# Designing a minibinder against the RsbRD N-terminal domain

The target is the RsbT co-antagonist protein RsbRD N-terminal domain-containing protein, from the Bacteroidota/Chlorobiota group. The sequence used may represent one domain.

Target sequence: MTLLDLLYNKPDQILLDATNSLVRAHLPHYEKFKESDISERFKKLLHSITKCVEKNSCDELTSYMDRLSDERFSMGFEPTEVQVALNIFEEALWKNIDDLVDEDKQISAMKLISGVISKAKQEMIGEYALLEKS

Starting binder, 90 residues in three helices: DDEYDEILEELNRSKKRILARVVARNIAREIREVEEKGGDEEKKEKVEKGLRELAKDLRAMFKGRGDDDDLEDFLDFLDDFLEEFLERRR

Predicted starting complex, target first:
């Protein structure tokens, strides 16, 4: 199974892993969300990441991260709390890569995911900075 | 906030464990391939170069994120270990 195969064929497992991990972290603002709300946002993130991997263009990811950041900023989230959620999602993807991606493709897949998550973090930080100035 | 820092450290440790397992499997596979091909000097150089690129890529992945010294030390150890191991097999 390739990374792209994983992202298309195992979304429910990835979302379950990530959602459970975020719930167990007991983060202040995320505790106010229903589990289904968390899962729905991770589903949109997963879609954006999948398109970034598939198209070699992260335009959908950066657009989604701007909208998510606007929403989280307006709700009083600190950027570090959103950063924790992104790290949780990366960990969930890495666990599934370790378990399901072909052995000779695992490190390349982890590197690619790390780069995509880094772009998401950079976009969130940049959007927070713009919102604080306005 | 101390609780965010603690959670991030725990996540980093978890990712280090996953990475260590994946890297170990890849090293074992490369060693098996060299052994099966009779240890051809040209093939050994290819494998060694590939492993050095891997170590470099892993360092960049964690260093650019403000990686702690423990992860960087671990990756340096792997790089040195791989170089010594491949040389012993000449």

The site is mostly helical and runs from target T80 to K121, with L27 at one end. It mixes nonpolar side chains (V84, I88, W94, I107, M110) with charged ones (E90, E91, D98, K111). No experimental measurements are used, so all structures and binding effects are computational predictions.

Each design is built from and compared with the reference, the best design so far. Changes are always to the binder.

## 1. V22→W

Binder V22, in helix 1, packs against target D98, Q106, I107 and M110. The predicted outcome of V22→W is a large loss of binding. Tryptophan hydrogen-bonds to Q106 and still touches I107, but leaves D98 and M110, and binder K15 loses its hydrogen bond to target N87. The ring is probably too bulky to let the helix sit closely.

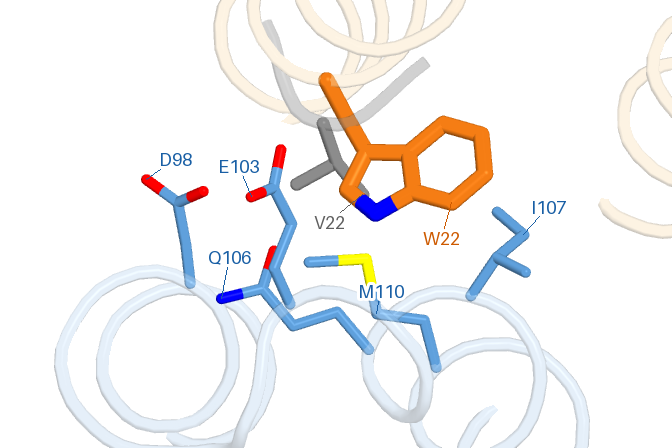
V22→W near target D98, Q106, I107 and M110, with the old side chain gray, the new one orange and target residues blue. Throughout, dashed lines are the polar contacts of just the one model drawn; only those that persist from model to model count as bonds in the text.

## 2. L11→D and R65→K

Binder L11 in helix 1 packs against target N87, I88 and E91, while R65 in helix 2 lies near the like-charged target K121. Swapping in both changes is predicted to leave a much weaker binder. No reliable pose emerges. Aspartate between nonpolar I88 and acidic E91 is the likelier cause, though neither change is tested alone.

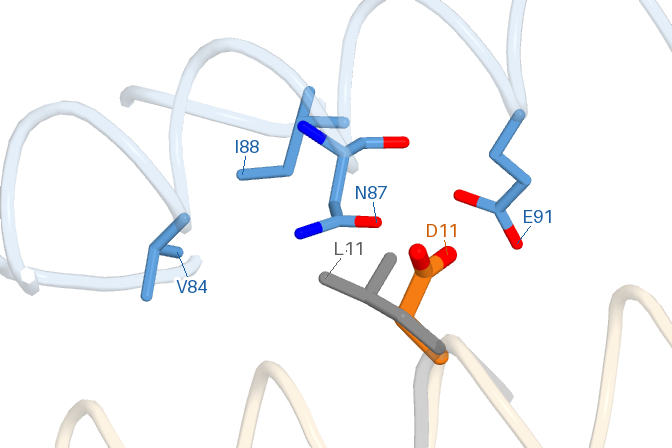
L11→D, overlaid on the reference pose, near target V84, N87, I88 and E91.

## 3. R25→Y and D57→W

Binder R25 in helix 1 forms salt bridges with target D98 and E103 and a hydrogen bond with Q106. Binder D57 in helix 2 pairs with target K111. With both changes, the binder is expected to bind far less readily. Y25 makes no lasting contact, while W57 packs against target W94, M110, K111 and S114. The added packing apparently cannot replace the lost charge pairs.

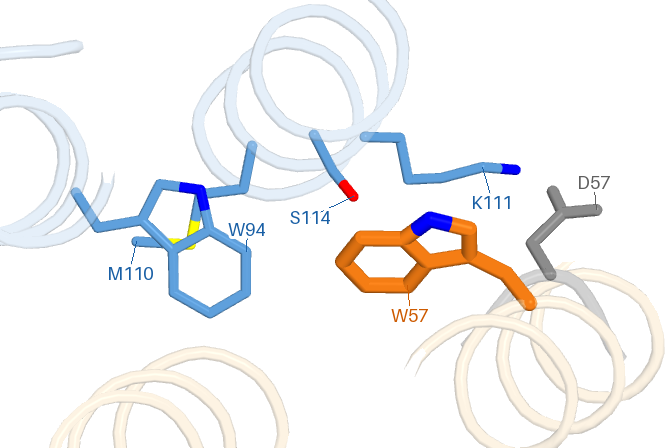
D57→W near target W94, M110, K111 and S114.

## 4. M61→I

Binder M61, in helix 2, rests against target W94 and K111. The computed outcome of M61→I is a gain in binding. Isoleucine keeps both contacts, and a backbone hydrogen bond forms with target S114. Binder D57 now also reaches target I107, and binder A60 reaches K111, suggesting that the shorter side chain lets helix 2 settle closer. This design becomes the reference.

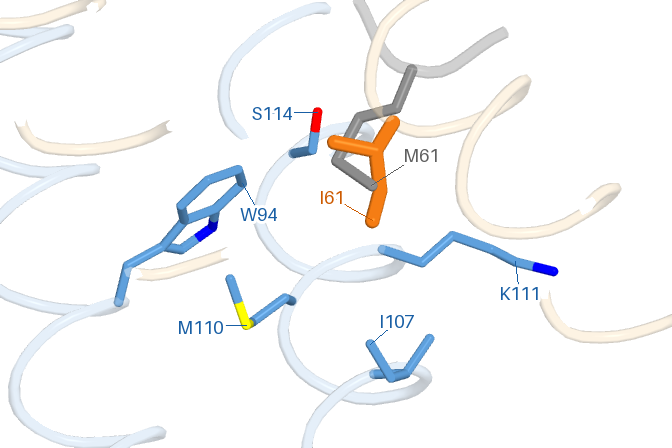
M61→I near target W94, I107, M110, K111 and S114.

## 5. R21→Q

Binder R21, in helix 1, forms a salt bridge with target D98. Swapping in glutamine is predicted to leave an about equally good binder. Q21 has no persistent target contact, so this bridge seems dispensable, perhaps because binder R25 also pairs with D98. The reference keeps R21.

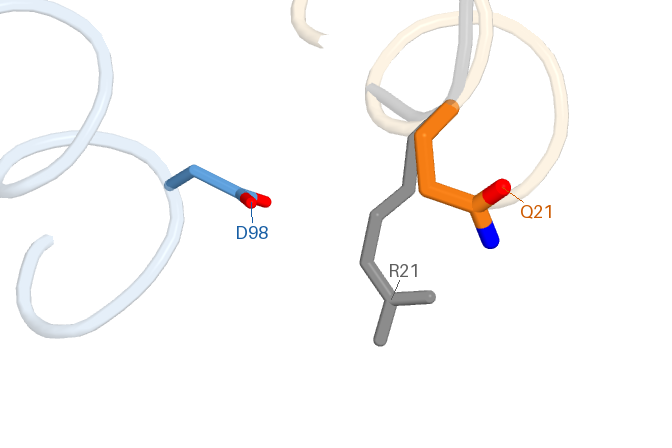
R21→Q near target D98.

## 6. Y4→E and L54→I

Binder Y4, early in helix 1, packs against target L27, P28, T80 and E81 and hydrogen-bonds to E81. Binder L54 in helix 2 touches target I107. With both changes, the binder is expected to bind more readily. E4 touches only T80 and E81, despite sharing the latter's charge, and I54 stays on I107. Binder I7 gains target L27 and V84, and binder V23 gains I107. This extra nonpolar packing may explain the gain, which cannot be assigned to either change. Both enter the reference.

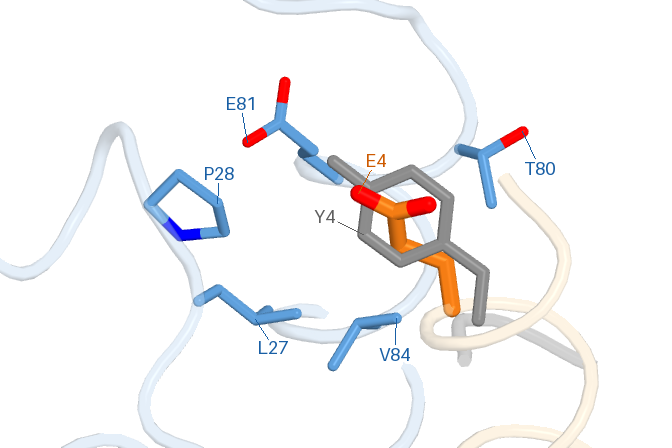
Y4→E near target L27, P28, T80, E81 and V84.

## 7. L19→P and D40→K

Binder L19, midway along helix 1, packs against target W94 and M110. Binder D40 sits in a loop with no regular target contact. The predicted outcome is a large loss of binding. The model finds no dependable pose. Proline is the stronger suspect, since it lacks the backbone NH that a helix needs for hydrogen bonding.

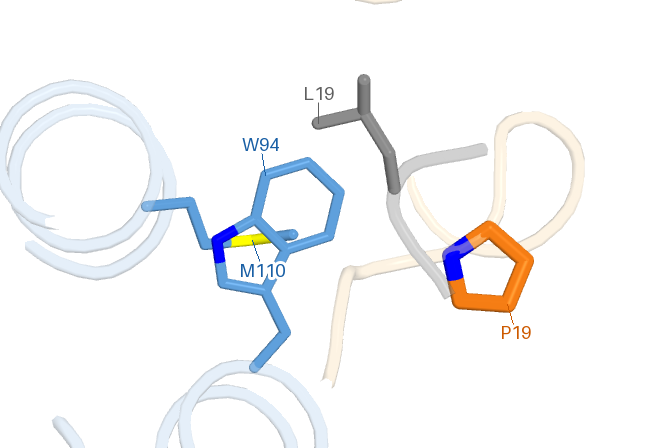
L19→P, overlaid on the reference pose, near target W94 and M110.

## 8. L8→W and R21→Y

In helix 1, binder L8 lies against target V84 and N87, and R21 pairs with target D98. Swapping in the two aromatics is predicted to leave a far weaker binder. Its placement becomes uncertain. Because design 5 tolerates losing the R21 bridge, crowding by W8 is plausible, although tyrosine may contribute.

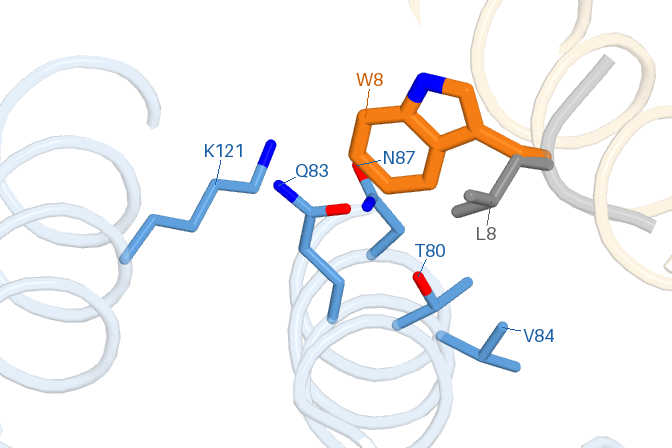
L8→W, overlaid on the reference pose, near target T80, Q83, V84, N87 and K121.

## 9. E4→S and R29→N

In helix 1, binder E4 touches target T80 and E81, while R29 bridges to target E103 and packs against D104. With both changes, the binder is expected to bind about as before. S4 keeps T80, and N29 hydrogen-bonds to E103. Relief of repulsion from E81 may offset the lost bridge, or both positions may matter little. The reference stands.

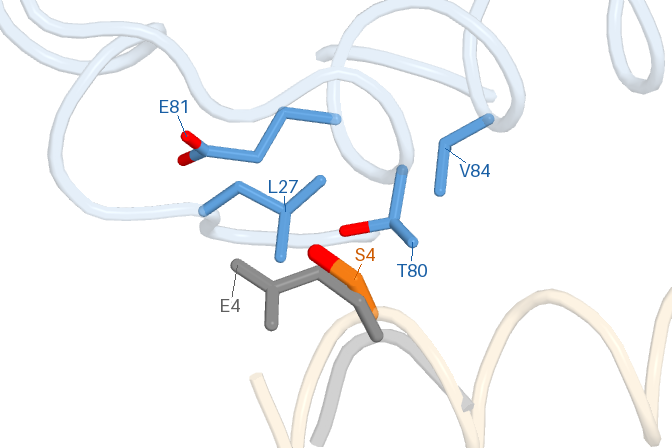
E4→S near target L27, T80, E81 and V84.

## 10. E4→I and R29→E

Binder E4 again starts beside target T80 and E81, and R29 beside target E103 and D104. The computed outcome is no real change in binding. I4 packs against T80, and E29 only grazes E103. Tolerance of even a charge reversal suggests that these positions, at opposite ends of the interface, are permissive. Neither change is kept.

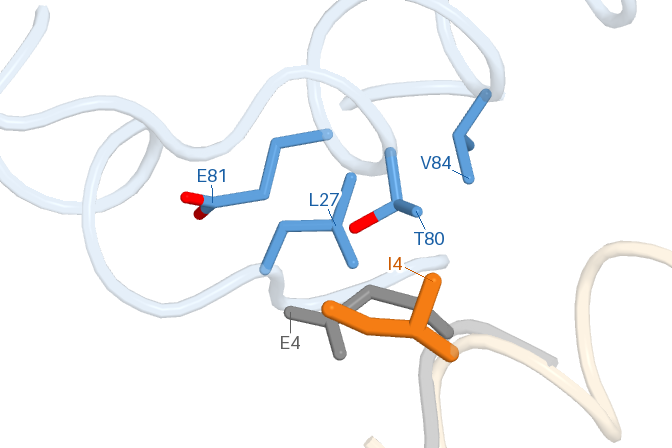
E4→I near target L27, T80, E81 and V84.

## 11. K16→S and G64→N

Neither binder K16 in helix 1 nor G64 in helix 2 has a steady target contact. Swapping in serine and asparagine is predicted to leave a stronger binder. S16 makes no contact either, but N64 hydrogen-bonds to target S114 and packs against S114, G115 and S118. An amide suits this patch of small residues and probably outweighs a few contacts lost elsewhere, though its effect is not isolated. Both changes enter the reference.

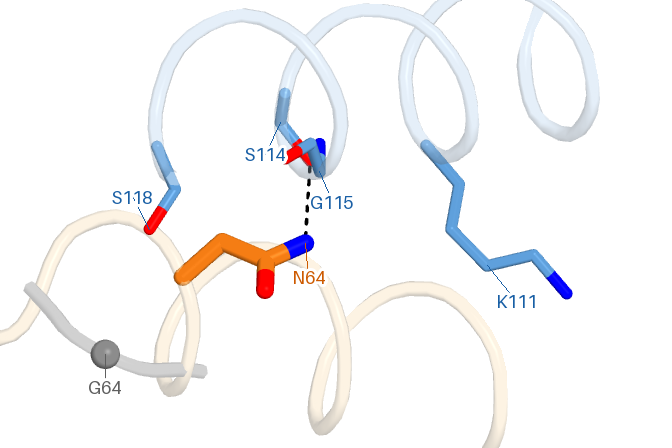
G64→N, with the old binder overlaid on the new pose, near target K111, S114, G115 and S118.

## 12. I18→L and L19→P

In helix 1, binder I18 packs against target W94 and K95, and L19 against W94 and M110. With both changes, the binder is expected to bind much less readily. No convincing pose is found. The proline shared with design 7 may mask any effect of the milder I18→L.

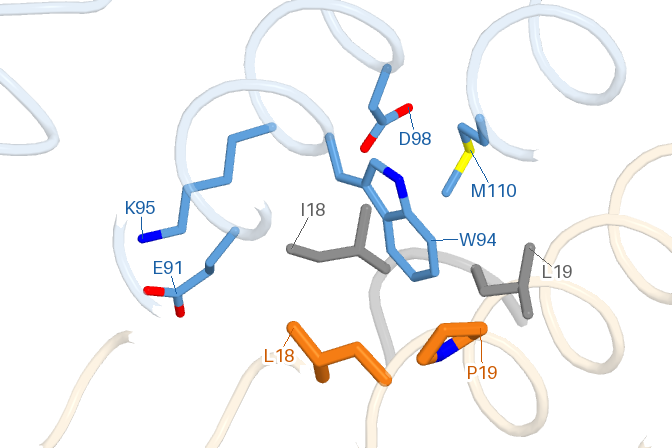
I18→L and L19→P, overlaid on the reference pose, near target E91, W94, K95, D98 and M110.

## 13. A60→E

Binder A60, in helix 2, touches target K111. The predicted outcome of A60→E is essentially unchanged binding. Glutamate packs against K111 without forming a salt bridge, perhaps because binder D57 already supplies that partner. The reference keeps alanine.

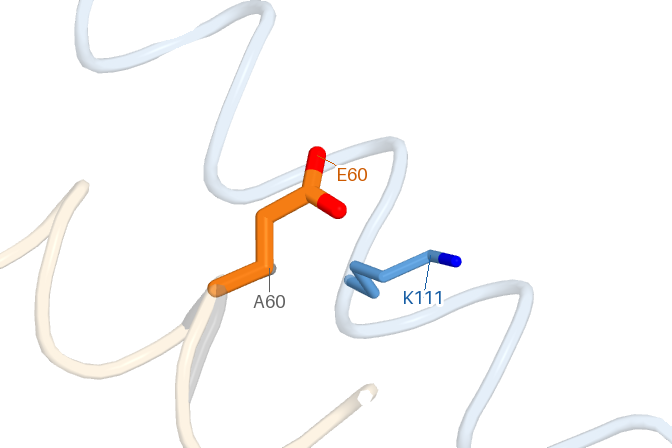
A60→E near target K111.

## 14. D2→E and L58→F

Binder D2 in helix 1 and L58 in helix 2 have no lasting target contacts. Swapping in both changes is predicted to leave a much weaker binder. Neither new residue engages the target, and the contacts do not explain the loss. Phenylalanine might disturb packing between the binder's own helices.

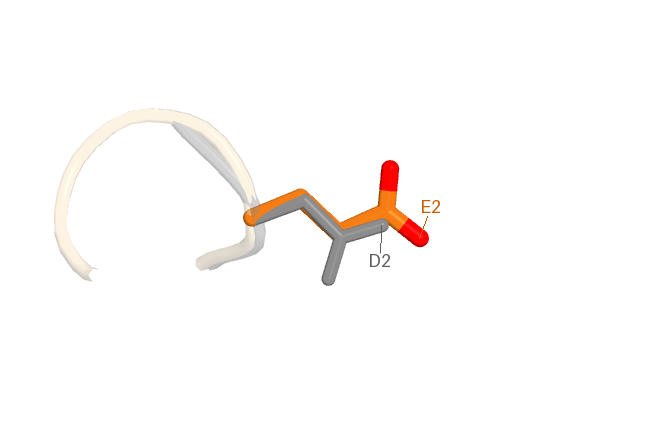
D2→E, with no target residue close enough to draw.

## 15. L19→P

This time binder L19, which packs against target W94 and M110, changes alone. With proline, the binder is expected to bind far less readily. Again there is no reliable pose. This change is therefore sufficient for a loss like those in designs 7 and 12, probably by distorting helix 1 and removing leucine's packing.

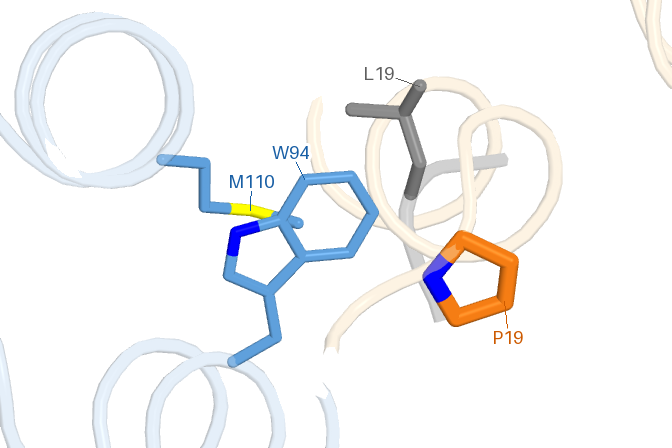
L19→P alone, overlaid on the reference pose, near target W94 and M110.

## 16. I31→L

Binder I31, in helix 1, makes no regular target contact. The computed outcome of I31→L is no appreciable change in binding. Leucine also stays clear of the target, and its similar size probably preserves the fold. The reference is unchanged.

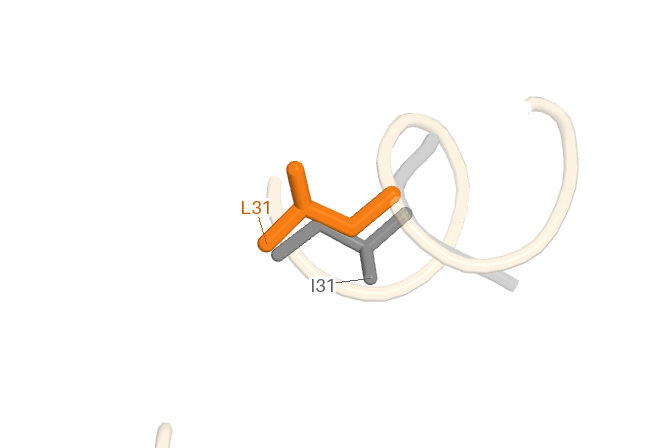
I31→L, with no target residue close enough to draw.

## 17. L82→F

Binder L82, in helix 3, has no steady target contact. Swapping in phenylalanine is predicted to leave a weaker binder. F82 does not engage the target either, so any effect is likely indirect, perhaps through shifted helix packing. The reference keeps leucine.

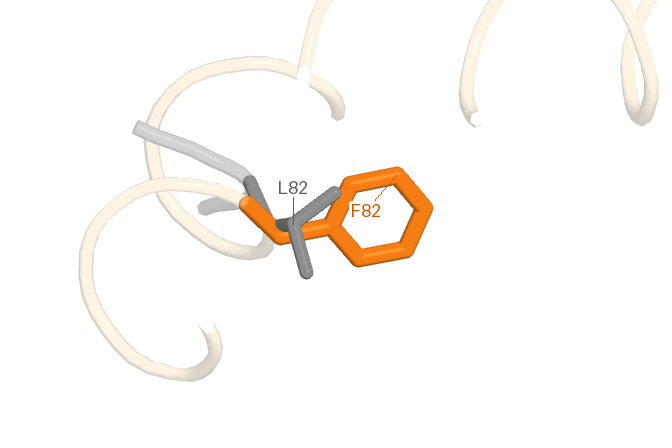
L82→F, with no target residue close enough to draw.

## 18. L19→P and A60→E

Binder L19 contacts target W94 and M110, and binder A60 contacts target K111. With both changes, the binder is expected to bind much less readily. The pose is unresolved. A60→E alone is neutral, which points to the proline.

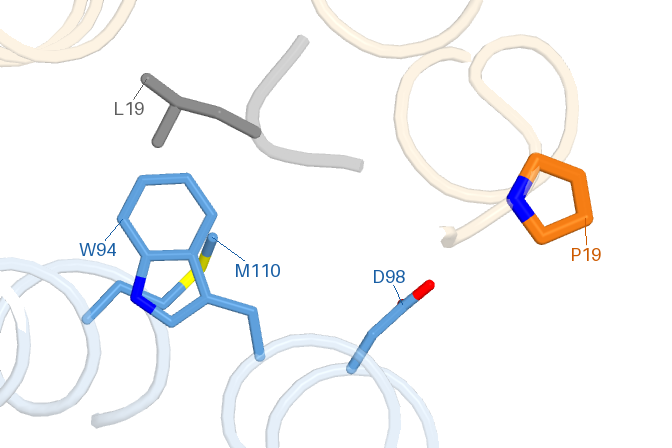
L19→P, overlaid on the reference pose, near target W94, D98 and M110.

## 19. L19→P and R88→V

Binder L19 lies against target W94 and M110, while binder R88 in helix 3 has no persistent target contact. The predicted outcome is a large loss of binding. No trustworthy pose appears, as with proline alone, so little can be inferred about R88→V.

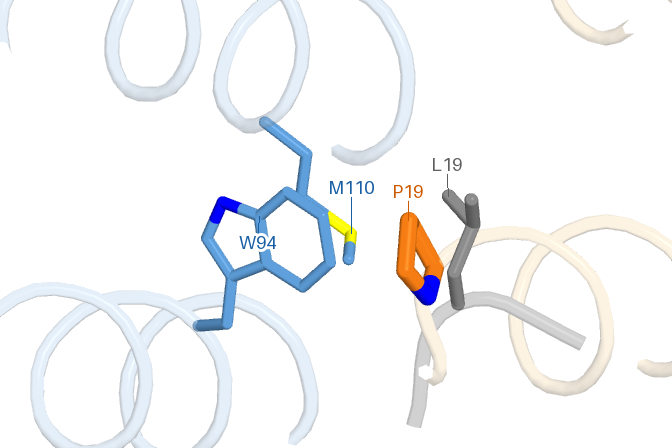
L19→P, overlaid on the reference pose, beside target W94 and M110.

## The final design

Design 11 is the best overall, carrying Y4→E, K16→S, L54→I, M61→I and G64→N. It is predicted to bind far better than the starting binder, with a confidently modelled interface.

Final sequence: DDEEDEILEELNRSKSRILARVVARNIAREIREVEEKGGDEEKKEKVEKGLREIAKDLRAIFKNRGDDDDLEDFLDFLDDFLEEFLERRR

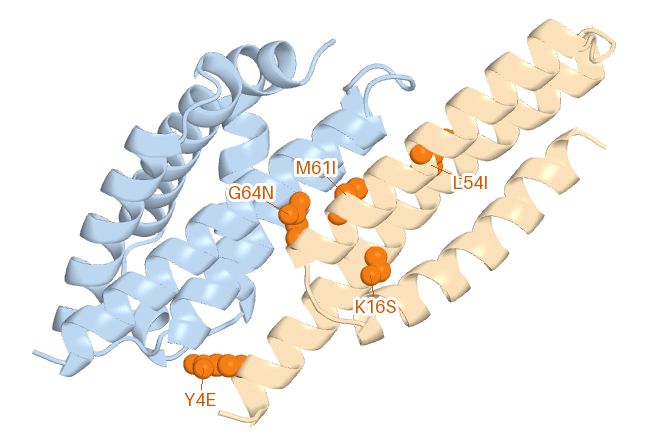
The final complex, with the target pale blue, the binder pale orange and side chains that differ from the start as orange spheres.

## What this target wants

The predictions favor an unbroken helix 1 bearing modest aliphatic side chains. Binder I7, L8 and L11 cover target L27, V84 and I88, while binder I18, L19, V22 and V23 cover target W94, I107 and M110. On helix 2, they favor isoleucine at 61 against target W94 and K111. Isoleucine at 54 and asparagine at 64, the latter facing target S114, also appear helpful, though each arrives with another change.

Around this packing, the best model pairs binder K15 with target E90, binder R25 with target D98, and binder D57 with target K111, and binder S14 hydrogen-bonds to target E91. None of these residues is changed alone. Binder positions 4, 21, 29, 31 and 60 allow some variation.

The predictions argue most clearly against proline at 19 and tryptophan at 22, and also against phenylalanine at 82. Paired changes add caution about aspartate at 11, aromatics at 8 and 58, and replacing both R25 and D57.